The target was a cupredoxin domain-containing protein from an unclassified Piscinibacter.

Target sequence: METRTMMTTARHWVAALMALHTLPAQAGDHVVPQKGNAFAVKRLEIRVGDTVRFLNLDPVPHNAFSLSPGNPFDTKILTKGESRDISFDNPGIVDIECAIHPGMQMSIEVRR

Starting antibody Fv, with heavy chain (HC) and light chain (LC) each numbered sequentially: VH: EVQLEQSGAELMKPGASVKISCKATGYTFKNDVVEWIKQRPGHSLEWIGEIYPEANLPYYNEKVKGKVTFTADASSNTAYMQLSSLTSEDSAVYYCARRNPFETYWGQGTTLTVSS VL: DIELTQSPATLSVTPGDSVSLSCRASQSVSKRLHWYQQKSHESPRLLIKYASILESGIPSRFSGSGSGTDFTLSINSVETEDFGVYFCQQSYQKPPTFGGGTKLDIK

Folding the sequences together gives this model.
Amino acid sequence: METRTMMTTARHWVAALMALHTLPAQAGDHVVPQKGNAFAVKRLEIRVGDTVRFLNLDPVPHNAFSLSPGNPFDTKILTKGESRDISFDNPGIVDIECAIHPGMQMSIEVRR
Amino acid sequence: EVQLEQSGAELMKPGASVKISCKATGYTFKNDVVEWIKQRPGHSLEWIGEIYPEANLPYYNEKVKGKVTFTADASSNTAYMQLSSLTSEDSAVYYCARRNPFETYWGQGTTLTVSS
Amino acid sequence: DIELTQSPATLSVTPGDSVSLSCRASQSVSKRLHWYQQKSHESPRLLIKYASILESGIPSRFSGSGSGTDFTLSINSVETEDFGVYFCQQSYQKPPTFGGGTKLDIK
């Protein structure tokens, strides 16, 4: 039986040591929709220097924020249809939440 | 510098209405939530609710249903809280606060005294 | 609503003492627990955010710990400027709620 980890929008594959470095994502091509009081992507792998667009598809306001030391940010309030691009300039795990809706969270792994 | 300046103390009679203002300077008013907090003498703090200024979209603590109305005026960078049908239970200091994940700034408070 | 129970209600200490203030939530609030200081006739001042992150400009003698339901604010070597009331506040569930406070007094 074959087992493969399939990537979605930010295609990342960890199958061997070299596989950790072979699936780069391009800057500005990552979109994370916010719908149903949730981030549509729960875990995303990107490279240093990539951007992620947080897009609110809900009728209620959201934000996305990180207090992770290497990548702190706050999109500020996004109303329906608004988006904000965030650049990730430091490697590491970035925990991201909505300040408005507890339990609304995701993580981004930023690789060199 | 972020500053929230609230309107002055109010002395009111039971049954009246009052409107408390919170004028913001030093940040982009429409981008951050404005919260309203009540503190009765000798009591803890009580969250009354919040307003999202750009959408003029209020959220209220269920305990204040029908008592409180929030508004925001982006042209003057001012949030307002109106309290209606005042009783002695409404006597308190009322704070506005601007909150985001990194920072919280509080107004100086507005003392409301409801006395017959 | 999530109830926050603070203990002790009052704590009398001499400057130089180290103290710990407790906050217990009626259900898990994860790390969405914040600590405020309020001195007489002043607005509350944020000390610790998200259980353990020190607010900018707050002295390093303040620290916070905990997750879930049990949280602690610690003050190492209390100074005279530290006397006042300390509140915990959760932002995990609306409405956000505050504890009843711990009053820190000079012995």
């Amino acid at each position: 039986m074959e087992t493969r980890t399939m990537m979605t929008t930010a295609r990342h594959w960890v199958a061997a040591l070299m596989a950790l470095h072979t699936l780069p994502a391009q800057a500005g091509d990552h979109v994370v929709p916010q719908k149903g009081n949730a981030f549509a992507v729960k875990r995303l792998e990107i490279r240093v220097g990539d951007t992620v667009r947080f897009l609110n598809l809900d009728p209620v306001p959201h934000n996305a924020f990180s207090l992770s030391p290497g990548n702190p940010f706050d999109t500020k309030i996004l109303t329906k249809g608004e988006s904000r691009d965030i650049s990730f300039d430091n490697p590491g795990i970035v925990d991201i939440e909505c300040a408005i809706h507890p339990g609304m969270q995701m993580s981004i792994e930023v690789r060199r | 510098e972020v500053q929230l300046e609230q309107s002055g103390a109010e002395l009111m009679k039971p049954g009246a209405s009052v409107k408390i203002s919170c004028k913001a300077t030093g940040y982009t008013f429409k981008n951050d939530v404005v919260e309203w907090i009540k503190q009765r003498p000798g009591h803890s703090l009580e969250w009354i609710g919040e307003i999202y200024p750009e959408a003029n979209l209020p959220y209220y603590n269920e305990k204040v249903k029908g008592k409180v109305t929030f508004t925001a005026d982006a042209s003057s960078n001012t949030a307002y809280m109106q309290l209606s049908s005042l009783t002695s239970e409404d006597s308190a200091v009322y704070y506005c606060a601007r909150r985001n994940p990194f920072e919280t700034y509080w107004g100086q408070g507005t003392t409301l005294t409801v006395s017959s | 609503d999530i109830e926050l129970t603070q203990s002790p209600a009052t704590l009398s200490v001499t400057p130089g003492d180290s103290v710990s203030l407790s906050c217990r939530a009626s259900q898990s609030v994860s790390k969405r627990l914040h600590w405020y200081q309020q001195k007489s006739h002043e607005s509350p001042r944020l000390l610790i955010k998200y259980a353990s992150i020190l607010e900018s400009g707050i002295p390093s003698r303040f620290s916070g710990s905990g997750s879930g339901t049990d949280f602690t604010l610690s003050i190492n070597s209390v100074e005279t400027e530290d006397f006042g009331v300390y509140f915990c506040q959760q932002s995990y569930q609306k409405p956000p709620t505050f504890g009843g406070g711990t009053k820190l007094d000079i012995k």

All structures and effects of edits described here were inferred from computational predictions, not measured.

## Design 1: LC 50 and 91

With LC Y50V and LC S91D, the binder was predicted to rank below the baseline, at this point the starting Fv. LC Y50 had rested against target F65 and L67, while LC S91 only grazed target P102. The variant could not be placed reliably, but a smaller side chain and a new charge may both have suited this nonpolar surface poorly.

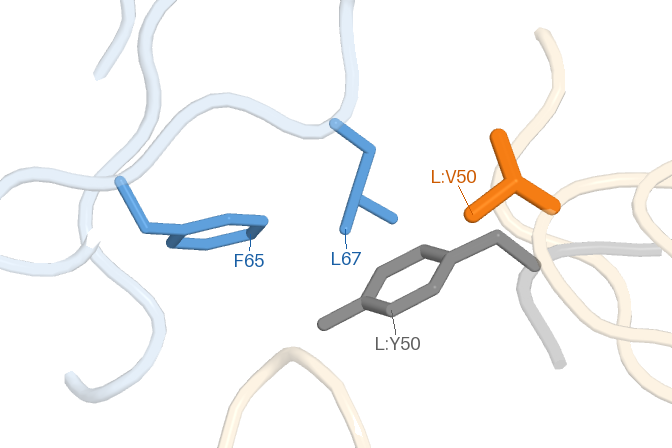
LC Y50V beside target F65 and L67, with the old side chain gray, the new one orange and target residues blue. Here and below, any dashes link polar atoms that lie close in one sampled model; the description keeps to bonds found in a majority of the models.

## Design 2: HC 31 and 102

HC N31F with HC F102Y was predicted to hinder binding. HC N31 had lain against target K76, and HC F102 had nestled among target L67, P72, F73 and D74. No dependable pose emerged, so neither the new ring nor the added hydroxyl could be singled out.

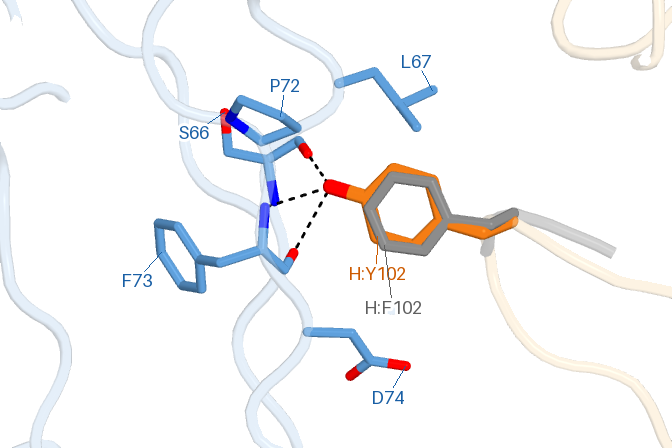
HC F102Y with target L67, P72, F73 and D74.

## Design 3: LC 32

With LC R32M present, the binder's modelled hold on the target loosened greatly. The arginine had formed a salt bridge with target E97, hydrogen-bonded to the backbone of C98 and A99, and leaned on P102. Methionine offers length without the charge or hydrogen-bond donors, which probably explained why the complex became uncertain.

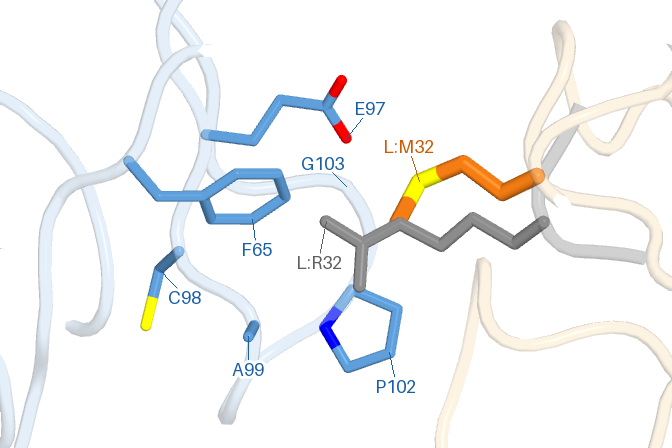
LC R32M with target E97, C98, A99 and P102.

## Design 4: HC 59 and 100

There was reason to expect that HC Y59F and HC N100W made binding weaker. HC Y59 had only skimmed target V60 and P61, and HC N100 target D74 and K76. Tryptophan may have crowded the latter site, but the variant's placement was too uncertain to tell.

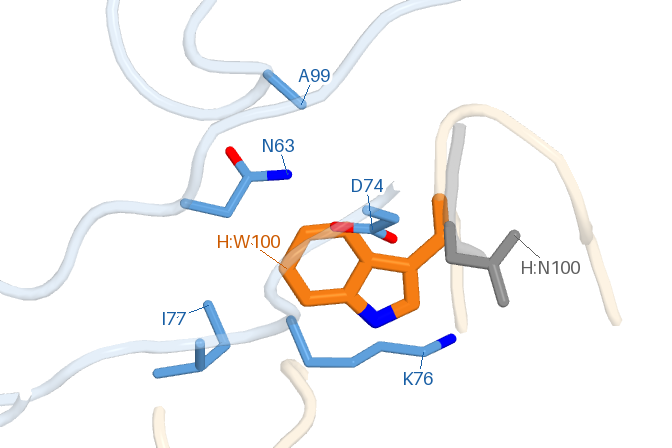
HC N100W near target D74 and K76.

## Design 5: HC 31

With HC N31D, the binder was predicted to rank above the baseline, and it became the new one. The aspartate kept the contact with target K76 and gained a backbone-to-backbone hydrogen bond with target I77. A negative charge near the lysine may have helped settle CDR-H1, although the new residue showed no salt bridge.

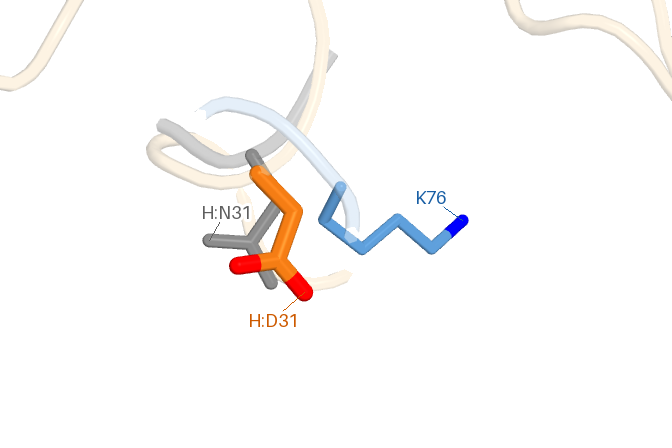
HC N31D beside target K76.

## Design 6: LC 32 and 91

LC R32I with LC S91L hindered binding in the model. Isoleucine merely brushed target E97, losing arginine's salt bridge and its bonds to the target backbone. LC L91 reached target P102 no better than serine had. As with methionine, a nonpolar residue seemed a poor substitute at LC 32.

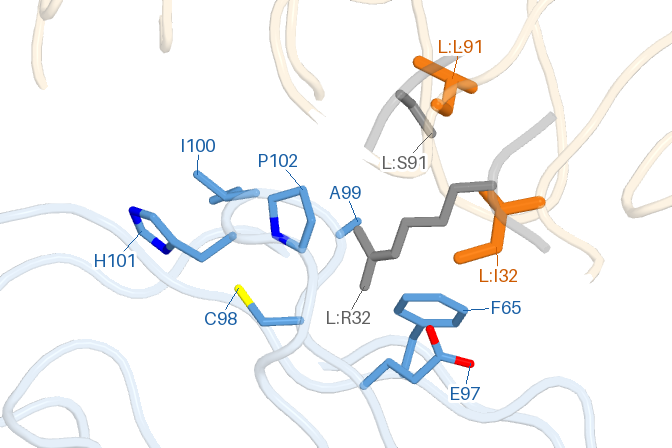
LC R32I and LC S91L with target E97, C98, A99 and P102.

## Design 7: HC 31 and LC 32

Once HC D31V and LC R32L were present, the predicted hold loosened sharply. The edits removed the acid beside target K76 and the base paired with target E97, and no reliable pose remained. Losing arginine might have sufficed, so valine's share was unknown.

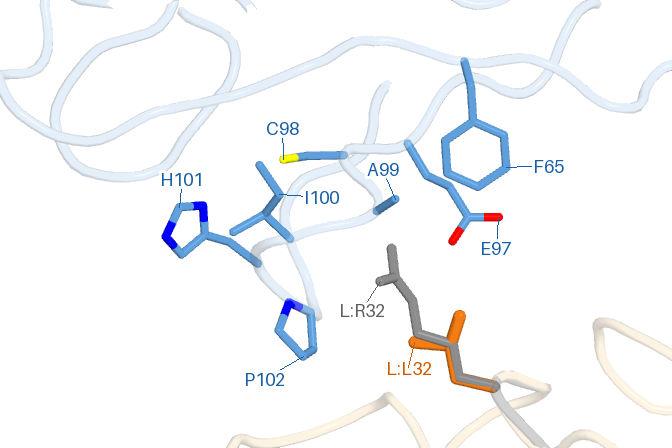
LC R32L, laid onto the earlier design's pose, with target E97, C98, A99 and P102.

## Design 8: HC 100 and LC 32

HC N100K and LC R32L were expected to make binding much weaker. Arginine's polar contacts were again forfeited, and lysine replaced an asparagine at the fringe of target D74 and K76. With the complex unresolved, the lysine could not be judged separately.

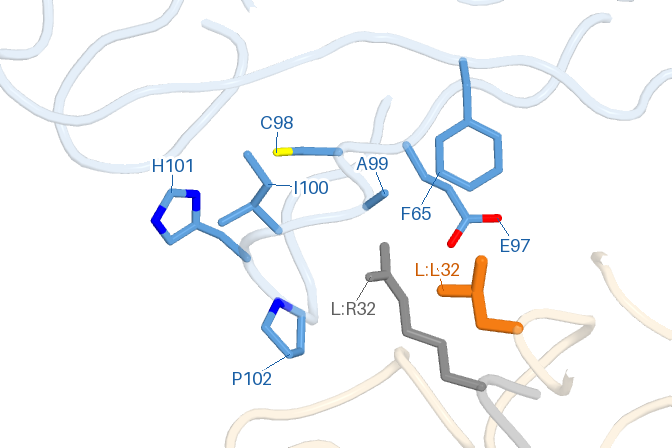
LC R32L with target E97, C98, A99 and P102.

## Design 9: HC 31 and 32

With HC D31Y and HC D32F, the binder likely ranked far below the baseline. Both aspartates had met target K76, HC D32 through a salt bridge. The aromatic pair gave no trustworthy pose, suggesting that acidity here was worth keeping even though HC D32 also lay near the like-charged target D74.

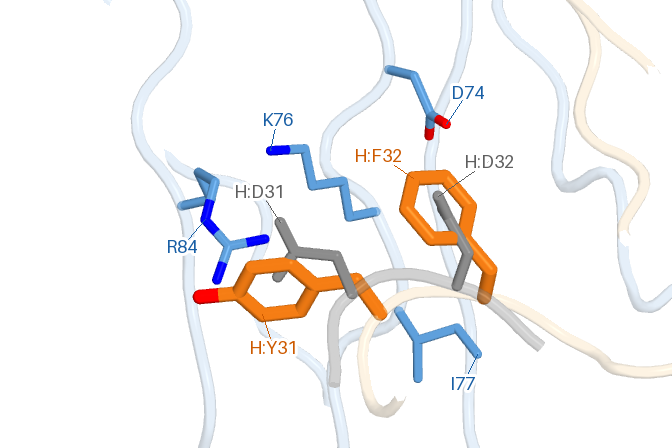
HC D31Y and HC D32F with target D74, K76 and I77.

## Design 10: LC 92

LC Y92W was predicted to be binding-neutral, and the baseline stayed unchanged. Tyrosine had covered target P102, and tryptophan extended that contact to G103. Either ring apparently served against the proline, with the extra surface adding little.

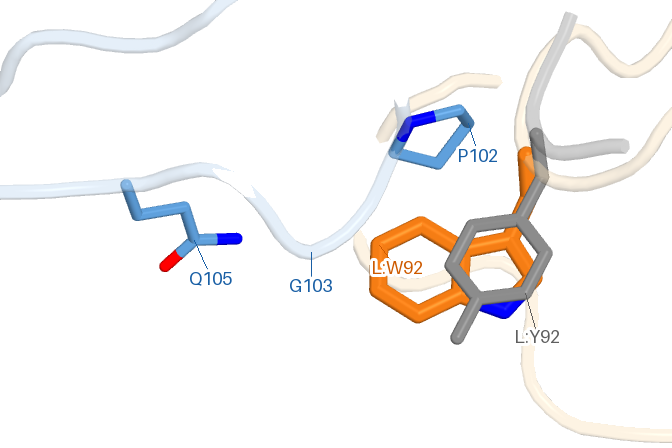
LC Y92W over target P102 and G103.

## Design 11: HC 54 and LC 92

With HC E54L and LC Y92W in place, the computed hold loosened. Leucine removed a charge near the similarly charged target E82 and contacted target T79, but the backbone bond between HC D31 and target I77 disappeared. LC W92 again covered target P102 and G103. Since it had been neutral alone, the leucine was the likelier cause, perhaps because its branched bulk shifted the neighbouring loop.

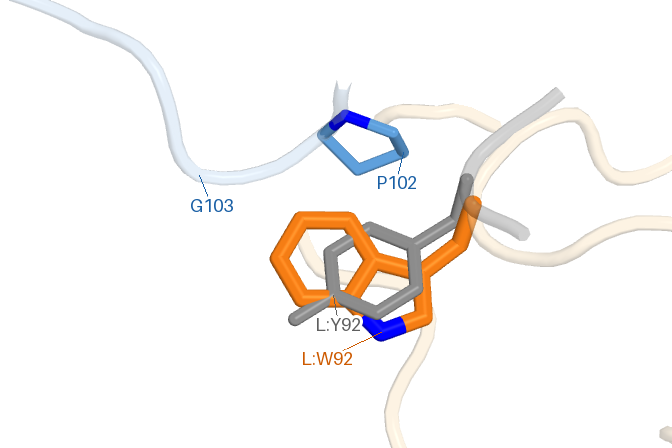
LC Y92W with target P102 and G103.

## Design 12: HC 31 and 55

There was reason to expect that HC D31E and HC A55V made binding stronger, and both entered the baseline. Glutamate preserved the contact with target K76 and the backbone bond to I77. Valine fitted against target T79, which alanine had scarcely reached. That filled space was a plausible source of the gain, although neither edit was tested alone.

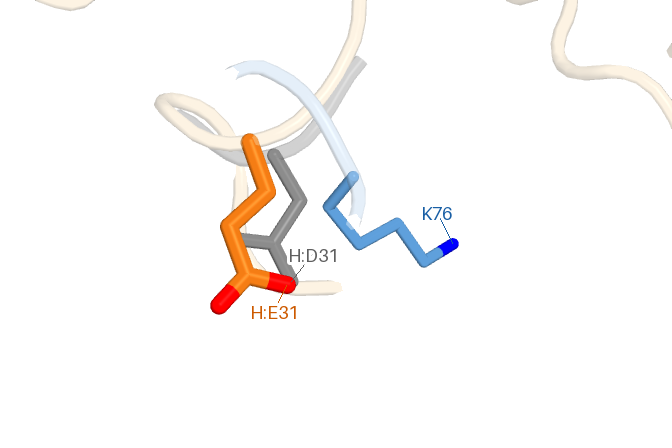
HC D31E beside target K76.

## Design 13: LC 92, 94 and 96

With LC Y92W, K94R and P96F, the binder was predicted to rank above the baseline, and all three were carried forward. LC W92 spanned target P102 and G103, while LC R94 hydrogen-bonded to the backbone of target I100, which lysine had only grazed. LC 96 made no lasting target contact before or after.

The heavy chain's contacts also shifted: HC V55 traded target T79 for P61, HC Y52 left P61, and HC E31 lost its bond to target I77. The new arginine bond may have outweighed these losses, but its contribution was not isolated.

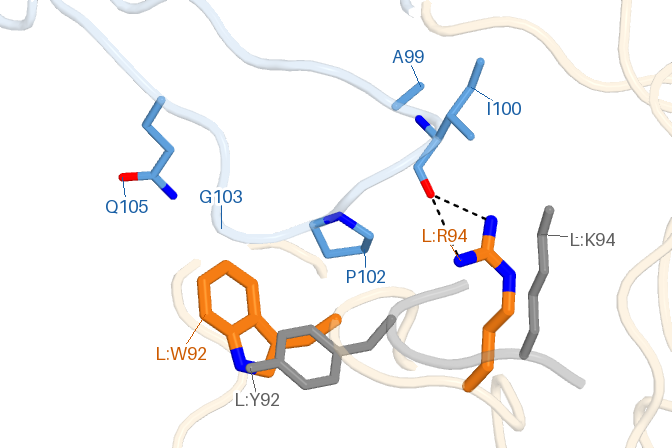
LC Y92W and LC K94R with target I100, P102 and G103.

## Design 14: HC 31 and LC 29

HC E31D with LC V29A was binding-neutral in the prediction and was not kept. Either acid lay against target K76, and neither residue at LC 29 engaged the target steadily. The length of the acidic side chain therefore seemed to matter little.

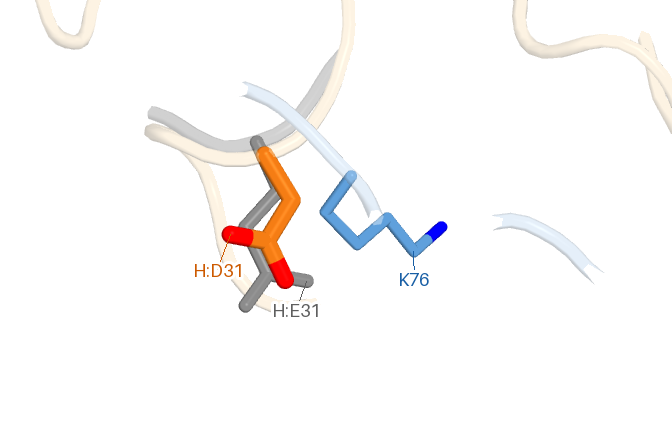
HC E31D beside target K76.

## Design 15: HC 54 and LC 55

With HC E54A and LC E55Q present, the modelled hold tightened, giving a new baseline. HC E54 had by then been resting on target I77, whereas alanine only brushed I77 and T79. HC E31 regained its backbone bond to target I77, and HC V55 returned to T79. A small residue may have left room that glutamate and leucine did not. LC 55 had no steady target contact in either form, though an indirect effect remained possible.

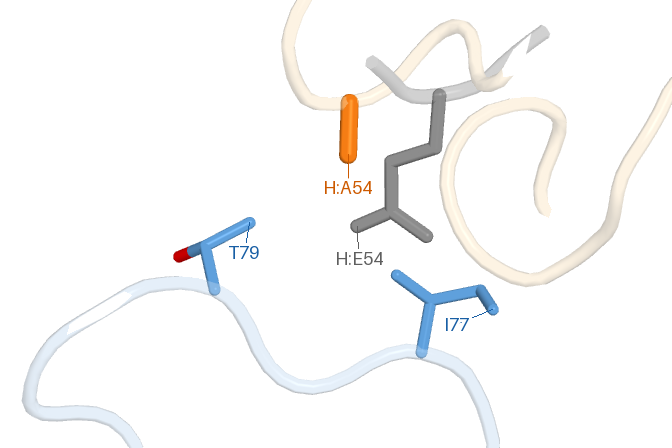
HC E54A near target I77 and T79.

## Design 16: HC 31, 59 and 101

HC E31Q, Y59W and P101N were expected to make binding far weaker. HC Q31 retained its contacts with target K76 and I77, while HC W59 lost tyrosine's faint touch on target H101. HC N101 stayed against target F65 and hydrogen-bonded to D74, which proline had simply rested on, and HC D32 no longer lay close to D74. These contacts did not explain so large a drop, though losing proline's rigidity or glutamate's charge may have contributed.

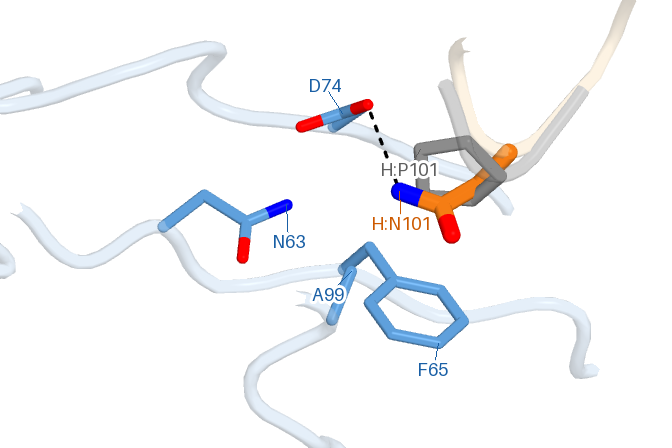
HC P101N with target F65 and D74.

## What the target asked of a binder

Design 15 was the best overall, with a confidently modelled interface and far better predicted binding than the start. It carried HC N31E, E54A and A55V, and LC E55Q, Y92W, K94R and P96F.

Final sequence: VH: EVQLEQSGAELMKPGASVKISCKATGYTFKEDVVEWIKQRPGHSLEWIGEIYPAVNLPYYNEKVKGKVTFTADASSNTAYMQLSSLTSEDSAVYYCARRNPFETYWGQGTTLTVSS VL: DIELTQSPATLSVTPGDSVSLSCRASQSVSKRLHWYQQKSHESPRLLIKYASILQSGIPSRFSGSGSGTDFTLSINSVETEDFGVYFCQQSWQRPFTFGGGTKLDIK

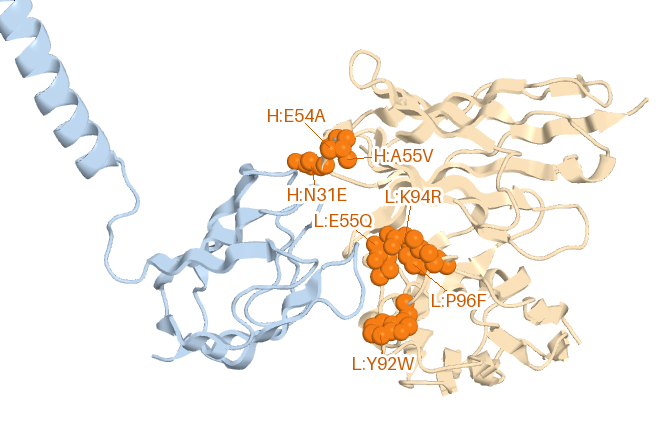
The final complex, with the target pale blue, the binder pale orange and side chains that differ from the start as orange spheres.

The predictions favored complementary charges at two sites: arginine at LC 32 for target E97 and the C98–A99 backbone, and acids at HC 31 and 32 for target K76. Between these sites, they favored keeping the rings of LC Y50, HC P101 and HC F102 against the target patch of F65, L67, P72 and F73, although these were only edited alongside other positions.

Around that core, either tyrosine or tryptophan at LC 92 suited target P102. The best combinations included arginine at LC 94 for the target I100 backbone, and a small HC 54 beside valine at HC 55 near target P61, I77 and T79. HC Y52 and L57 supplied further contact there but were never varied.

The predictions argued most clearly against nonpolar replacements for LC R32, and more tentatively against aromatics at HC 31 and 32 or leucine at HC 54. An added contact did not by itself ensure better predicted binding.